The target, a transcriptional repressor from unclassified Elusimicrobiota, offers a mostly helical surface where aromatic and aliphatic groups lie among charges of both signs. A binder must cover the greasy parts without leaving polar groups buried and unpaired. All structures and binding effects here are computed; none is measured.

Target sequence: MKTREEIQGVFKAKQVPLTHQRLAVYEELSKRKDHPSAEALYEALKKSYPSLSLATVYKTLQTLHDMGMVSRVPSPIAQARYDACMDVHHHAVCVSCGKISDVFDPKLDAVAVPSLPGFEIAGHSVHFHGRCAKCAKANGSKAS

Starting binder: SDRYYKYETIQELVKRIQELLRKFKLNKDLRKKGKEIIEEFEKIANGSNMSDEELDALMDRLYDLLEEIEKDLEEEDD

Predicted starting complex, target first:
């Protein structure tokens, strides 16, 4: 997790003003491992930052993405989810509740991508779909 | 300036505005603005190729509309 001085350094290098609201959004996202939506970030912060708008959260996430500090997590479920971890990793998504888990596996990092005529492949990510243990129990998996 | 990320953000904002239009009784002007922006987005989704300037303008309009909706929802209308 970056220190505030490191965060200030990145913003200064990119010539982007570091406001209190931008810092708050980044720090809240960085603390979390549950891959929140923009709305979840807004709800977590609005009590401490009453003038914060949801539009400002989206604008801040765009700015942070442009600076290489945030990524969007692929999800088959409605709302986009966000991640401040920029290390190479992968995700597993519960299709019932939307829980996203980080997957760190060097074998997945090293998966060879195929040669594709007419296409320069730049990279890959692995995305798993399934059910978390909680949702698997709740949906009557015991019946089998 | 990642055009793919901008396009995905536009998709997200459109979905959010559509949800707000369904969930809340917004005033007439906001509903009209919402419908117009959604129609404009659908032209892109049907294969229209937008310039970077057009994408940025659409994003700004979506941010502005979302802010207007939030302000309207914060006011207690009788």
């Amino acid at each position: 997790m970056k220190t505030r001085e490191e965060i200030q350094g990145v913003f200064k290098a990119k010539q982007v003003p570091l406001t209190h609201q931008r810092l708050a959004v980044y720090e809240e996202l960085s603390k979390r491992k549950d891959h929140p939506s923009a709305e979840a970030l807004y709800e977590a912060l609005k009590k401490s930052y009453p003038s914060l708008s949801l539009a400002t959260v989206y604008k801040t996430l765009q700015t942070l993405h442009d600076m290489g500090m945030v990524s969007r997590v692929p999800s088959p479920i409605a709302q986009a989810r966000y991640d401040a971890c920029m290390d190479v990793h992968h995700h597993a998504v519960c299709v019932s509740c939307g829980k996203i888990s980080d997957v760190f596996d060097p074998k997945l990092d090293a998966v060879a991508v195929p040669s594709l005529p007419g296409f320069e492949i730049a990279g890959h990510s692995v995305h798993f779909h399934g059910r978390c243990a909680k949702c698997a129990k709740a949906n009557g998996s015991k019946a089998s | 300036s990642d055009r793919y990320y901008k396009y995905e953000t536009i998709q997200e904002l459109v979905k959010r505005i559509q949800e707000l239009l369904r969930k809340f009784k917004l005033n007439k002007d906001l509903r009209k603005k919402g419908k117009e922006i959604i129609e404009e987005f659908e032209k892109i989704a049907n294969g229209s190729n937008m310039s970077d300037e057009e994408l940025d303008a659409l994003m700004d309009r979506l941010y502005d509309l979302l802010e207007e909706i939030e302000k309207d929802l914060e006011e207690e209308d009788d």

The binder meets the target with helices 1 and 3.

## Step 1: E8D/R16K

In helix 1, binder Glu8 pairs with target Arg72, while Arg16 pairs with target Glu39 and touches Leu54. When E8D/R16K is introduced, predicted binding improves, making this the current lead. Both salt bridges survive, and Asp8 and Lys16 also pack against their partners, although binder Glu19 now sits near the like-charged Glu39. Shorter side chains may fit more snugly.

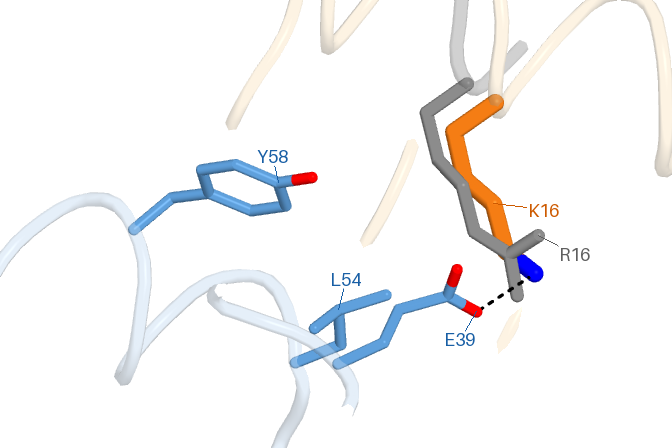
R16K beside target Glu39, Leu54 and Tyr58, with the old side chain gray, the new one orange and target residues blue. Only one of the repeated predictions is pictured each time, with dashes for its possible hydrogen bonds; a bond that most other predictions lack is treated as absent in the text.

## Step 2: K16R/L66Y/E67I/E70K

Binder Lys16 pairs with target Glu39. In helix 3, Leu66 touches target Leu54, Ala55 and Tyr58, Glu67 hydrogen-bonds to Ser53, and Glu70 to the Leu54 and Ala55 backbone. These replacements are predicted to be highly unfavorable, with no reliable docking. The starting binder accommodates Arg16, so suspicion falls on helix 3.

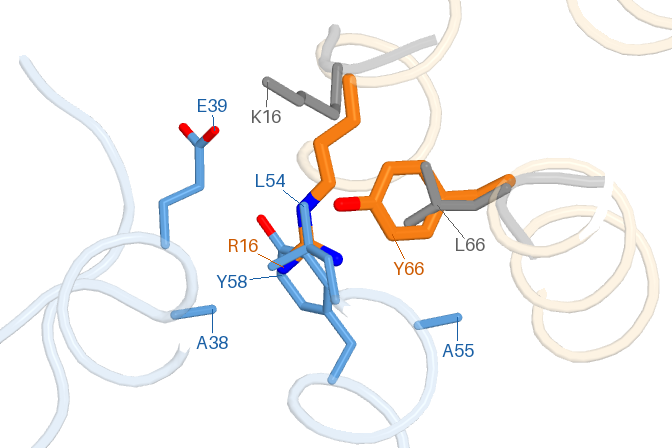
K16R and L66Y overlaid on the lead's pose, near target Glu39, Leu54, Ala55 and Tyr58.

## Step 3: Y5H/Y63W

Binder Tyr5 lies against target Gln62, His65, Arg72 and Tyr82 and hydrogen-bonds to the Leu61 backbone; Tyr63 rests on target Tyr58 and Lys59. The pair is likely a major setback, and the modelled placement becomes uncertain. Histidine may be too small and polar, or tryptophan too bulky.

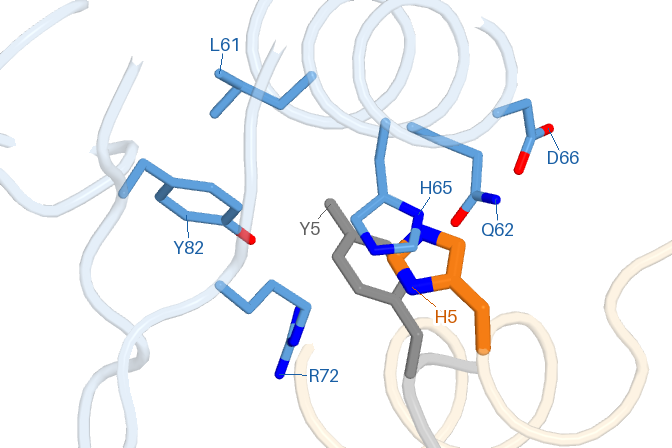
Y5H among target Leu61, Gln62, His65, Arg72 and Tyr82.

## Step 4: Y5F/L13I

Binder Tyr5 offers its hydroxyl to the target's Leu61 backbone, and Leu13 touches target Tyr58. Engineered into the current lead, Y5F/L13I tightens predicted binding and is carried forward. Phe5 trades the hydrogen bond for packing on Leu61, and Ile13 keeps Tyr58. Binder Lys6 and Thr9 now pack on Gln62 and Tyr58, respectively, suggesting that helix 1 seats more closely.

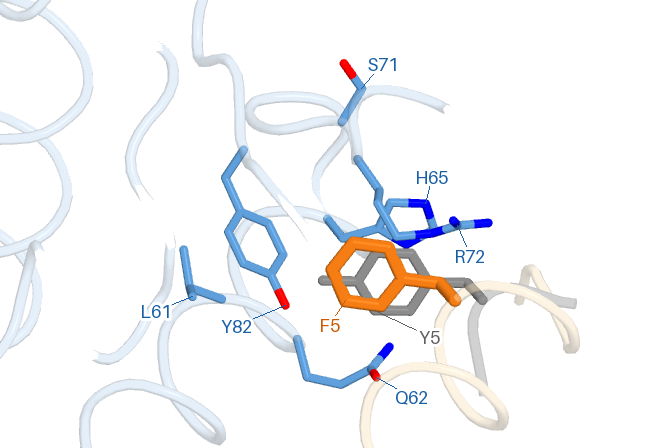
Y5F among target Leu61, Gln62, His65, Arg72 and Tyr82.

## Step 5: T9Q/E67D

Binder Thr9 contacts target Tyr58, and Glu67 contacts target Ser53. With T9Q/E67D, computed binding comes out weaker than for the current lead. Gln9 hydrogen-bonds to the Tyr58 backbone and Asp67 to Ser53, but binder Glu70 loses its bond to the Ala55 backbone. The new bonds may not repay that disturbance.

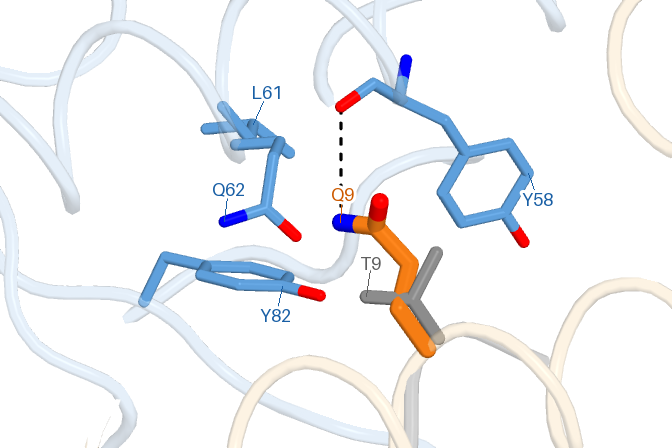
T9Q near target Tyr58, Leu61, Gln62 and Tyr82.

## Step 6: E12K/E70W

Binder Glu12 touches target Tyr58 and Gln79 and hydrogen-bonds to the Ala80 backbone; Glu70 engages the Leu54 and Ala55 backbone. When both are replaced, predicted binding is greatly weakened and no dependable pose emerges. Glu70 probably caps the exposed amides at the start of a target helix, which tryptophan cannot do, though Lys12 may also hurt.

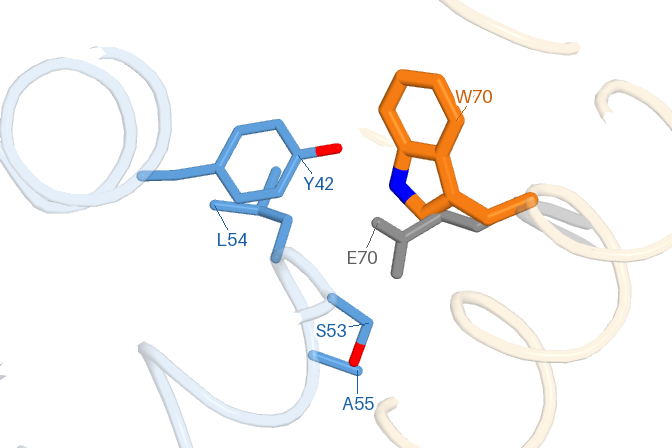
E70W overlaid on the lead's pose, near target Ser53, Leu54 and Ala55.

## Step 7: K16R/Y63F/L66R/E67N

Binder Lys16 pairs with target Glu39, while Tyr63, Leu66 and Glu67 line the target's stretch from Ser53 to Lys59. The set is strongly unfavorable for modelled binding and yields no trustworthy complex. One plausible cause is Arg66, which brings charge to a nonpolar patch.

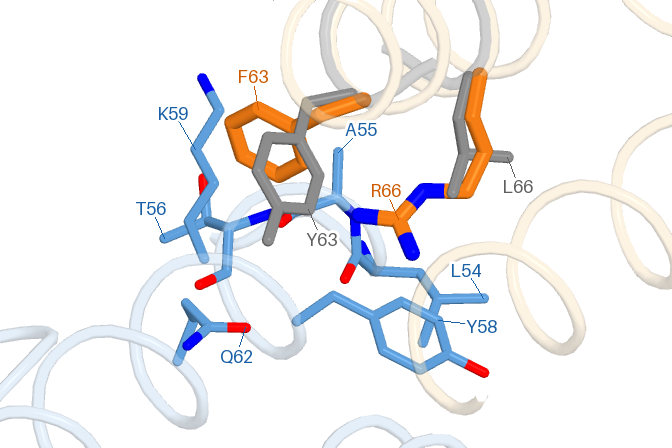
Y63F and L66R overlaid on the lead's pose, near target Leu54, Ala55, Tyr58 and Lys59.

## Step 8: I44M/Y63F

Binder Ile44, in helix 2, has no lasting target contact; Tyr63 lies on target Tyr58 and Lys59. The pair is likely a wash in predicted binding, and the lead stays. Met44 remains uninvolved and Phe63 keeps both contacts, although binder Lys6 and Thr9 lose theirs. The hydroxyl seems dispensable, so Y63F alone probably does not explain step 7.

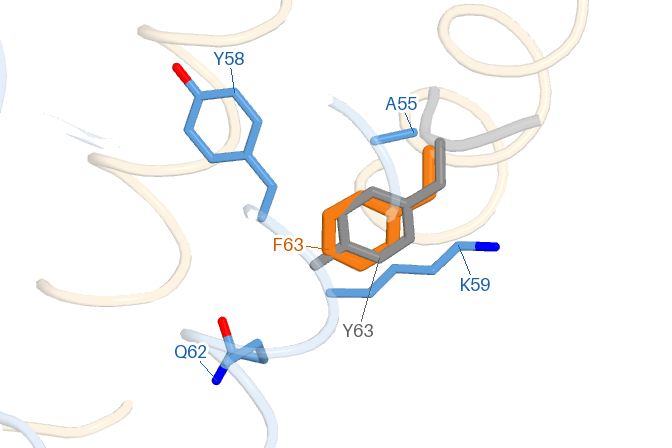
Y63F beside target Tyr58 and Lys59.

## Step 9: K6A/D8W/L66M/E70M

Binder Lys6 touches target Gln62, Asp8 pairs with Arg72, Leu66 covers the Leu54 patch, and Glu70 binds the adjacent backbone. Built into the current lead, these replacements sharply loosen predicted binding, leaving the docking unresolved. Losing both carboxylates may cost more than added hydrophobic surface returns.

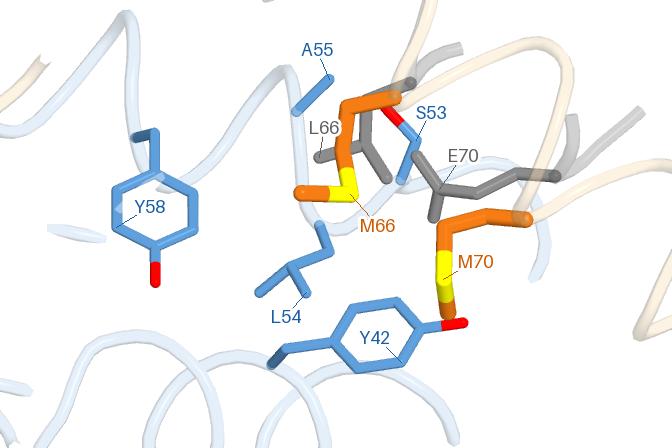
E70M and L66M near target Ser53, Leu54, Ala55 and Tyr58.

## Step 10: K6M/K16D

Binder Lys6 rests on target Gln62, and Lys16 forms a salt bridge with target Glu39. With K6M/K16D, computed binding comes out far weaker, without a credible pose. Asp16 would face another acid, so repulsion is a reasonable explanation, though Met6 is not tested separately.

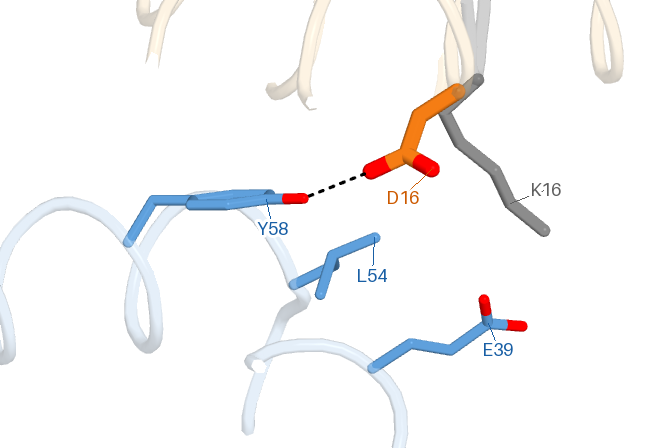
K16D near target Glu39, Leu54 and Tyr58.

## Step 11: D8S/E70L

Binder Asp8 pairs with target Arg72, and Glu70 hydrogen-bonds to the Leu54 and Ala55 backbone. When D8S/E70L enters the current lead, predicted binding is weakened. Ser8 holds Arg72 through a hydrogen bond instead of a salt bridge, and Leu70 only grazes Leu54. Either lost carboxylate could account for the decline.

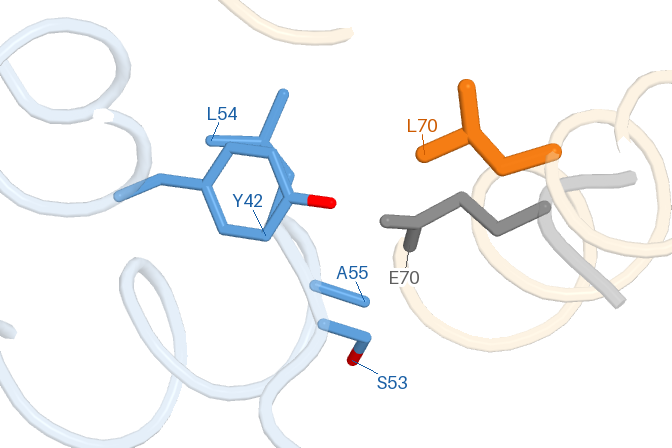
E70L near target Ser53, Leu54 and Ala55.

## Step 12: D2S/K6R/E12L/L73V

Binder Asp2 brushes target His65, Lys6 touches Gln62, and Glu12 contacts Tyr58, Gln79 and Ala80; Leu73 has no stable partner. The combination is favorable for predicted binding and becomes the current lead. Ser2 hydrogen-bonds to target Asp66, and Arg6 forms a salt bridge with it. Leu12 gives up a backbone hydrogen bond but packs on Tyr58 and Ala80, while Val73 stays uninvolved. Better charge matching and nonpolar cover may both contribute.

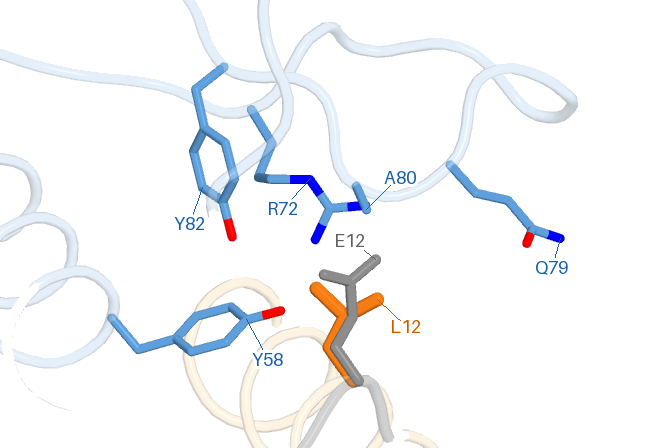
E12L near target Tyr58, Gln79 and Ala80.

## Step 13: M59G/E67A

In helix 3, binder Met59 touches target Gln62 and Glu67 touches target Ser53. The pair is likely a large setback for predicted binding. Gly59 loses contact, Ala67 only skims Ala55, and binder Lys16 no longer packs on Glu39. Trimming both side chains removes surface, and glycine may also destabilize the helix.

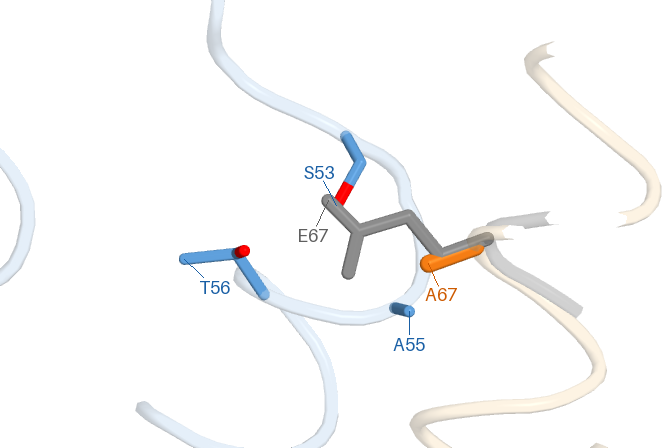
E67A near target Ser53, Ala55 and Thr56.

## Step 14: S2N/L12P/I13L/K15R

Binder Ser2 hydrogen-bonds to target Asp66, Leu12 and Ile13 share target Tyr58, and Lys15 has no steady partner. Engineered into the current lead, these replacements markedly loosen modelled binding. Asn2 loses Asp66 and Pro12 retains only Ala80; Leu13 keeps Tyr58, Arg15 reaches Ala78, and binder Glu67 shifts from Ser53 to Ala55. Proline within helix 1 is the main suspect, since it interrupts backbone hydrogen bonding.

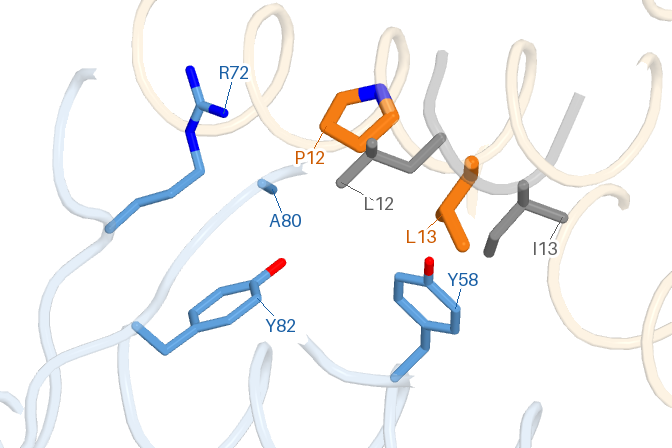
L12P and I13L near target Tyr58 and Ala80.

## Step 15: F5P/E67T

Binder Phe5 nestles among target Leu61, Gln62, His65, Ser71, Arg72 and Tyr82, while Glu67 touches Ser53. With F5P/E67T, predicted binding comes out much weaker, and the binder has no settled position. Proline probably leaves the ring's pocket largely empty, though Thr67 may share responsibility.

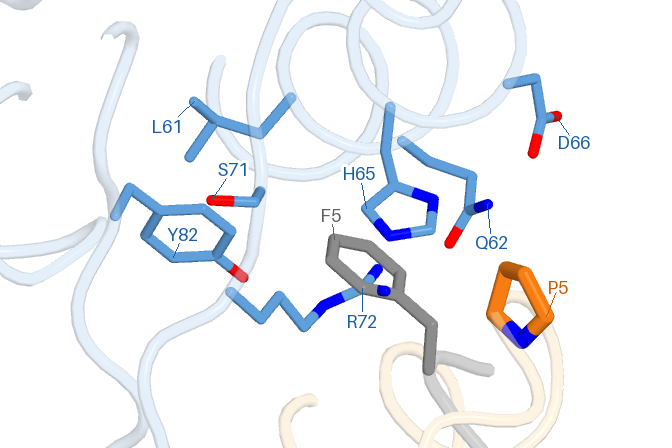
F5P among target Leu61, Gln62, His65, Arg72 and Tyr82.

## Step 16: R6K/I13A/L66F/E67R

Binder Arg6 pairs with target Asp66, Ile13 touches Tyr58, Leu66 covers Leu54 and Ala55, and Glu67 meets Ser53. When all four are replaced, computed binding is severely weakened and no convincing complex forms. Earlier leads accommodate Lys6, so lost packing at 13, crowding at 66 or reversed charge at 67 seem likelier causes.

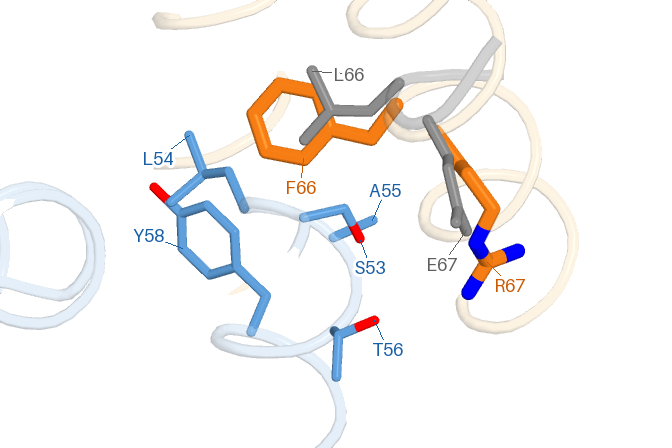
L66F and E67R overlaid on the lead's pose, near target Ser53, Leu54, Ala55 and Tyr58.

## The resulting design

The best design is the step 12 lead, carrying D2S/Y5F/K6R/E8D/E12L/L13I/R16K/L73V. It has a confidently modelled interface and is predicted to bind far better than the start.

Final binder: SSRYFRYDTIQLIVKKIQELLRKFKLNKDLRKKGKEIIEEFEKIANGSNMSDEELDALMDRLYDLLEEIEKDVEEEDD

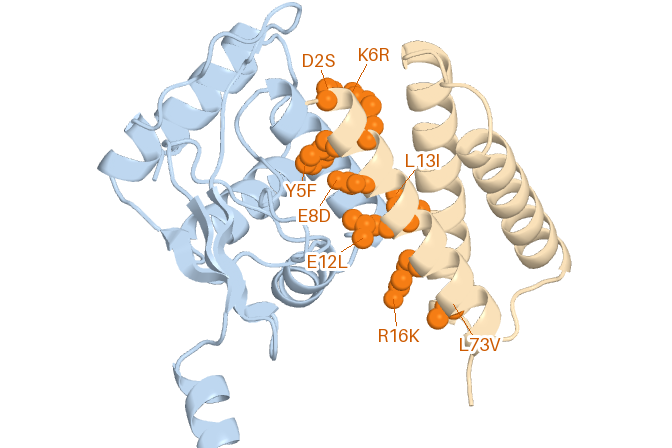
The final complex, with the target pale blue, the binder pale orange and side chains that differ from the start as orange spheres.

## What this target wants

On binder helix 1, the predictions favor phenylalanine at 5, in the pocket around target Leu61 and Tyr82, and compact packing from Thr9, Leu12 and Ile13 against target Tyr58. Complementary polar groups flank this core: Ser2 and Arg6 for target Asp66, Asp8 for Arg72, and Lys16 for Glu39.

On helix 3, they favor keeping Met59 against target Gln62, tyrosine or phenylalanine at 63, Leu66 over Leu54 and Ala55, and Glu67 beside Ser53, with Glu70 accepting backbone hydrogen bonds.

They disfavor proline or glycine at these helical contacts, an acid facing Glu39, bulk or charge at 66, and losing the carboxylate at 70. Because every step combines replacements, each single-position preference remains an inference.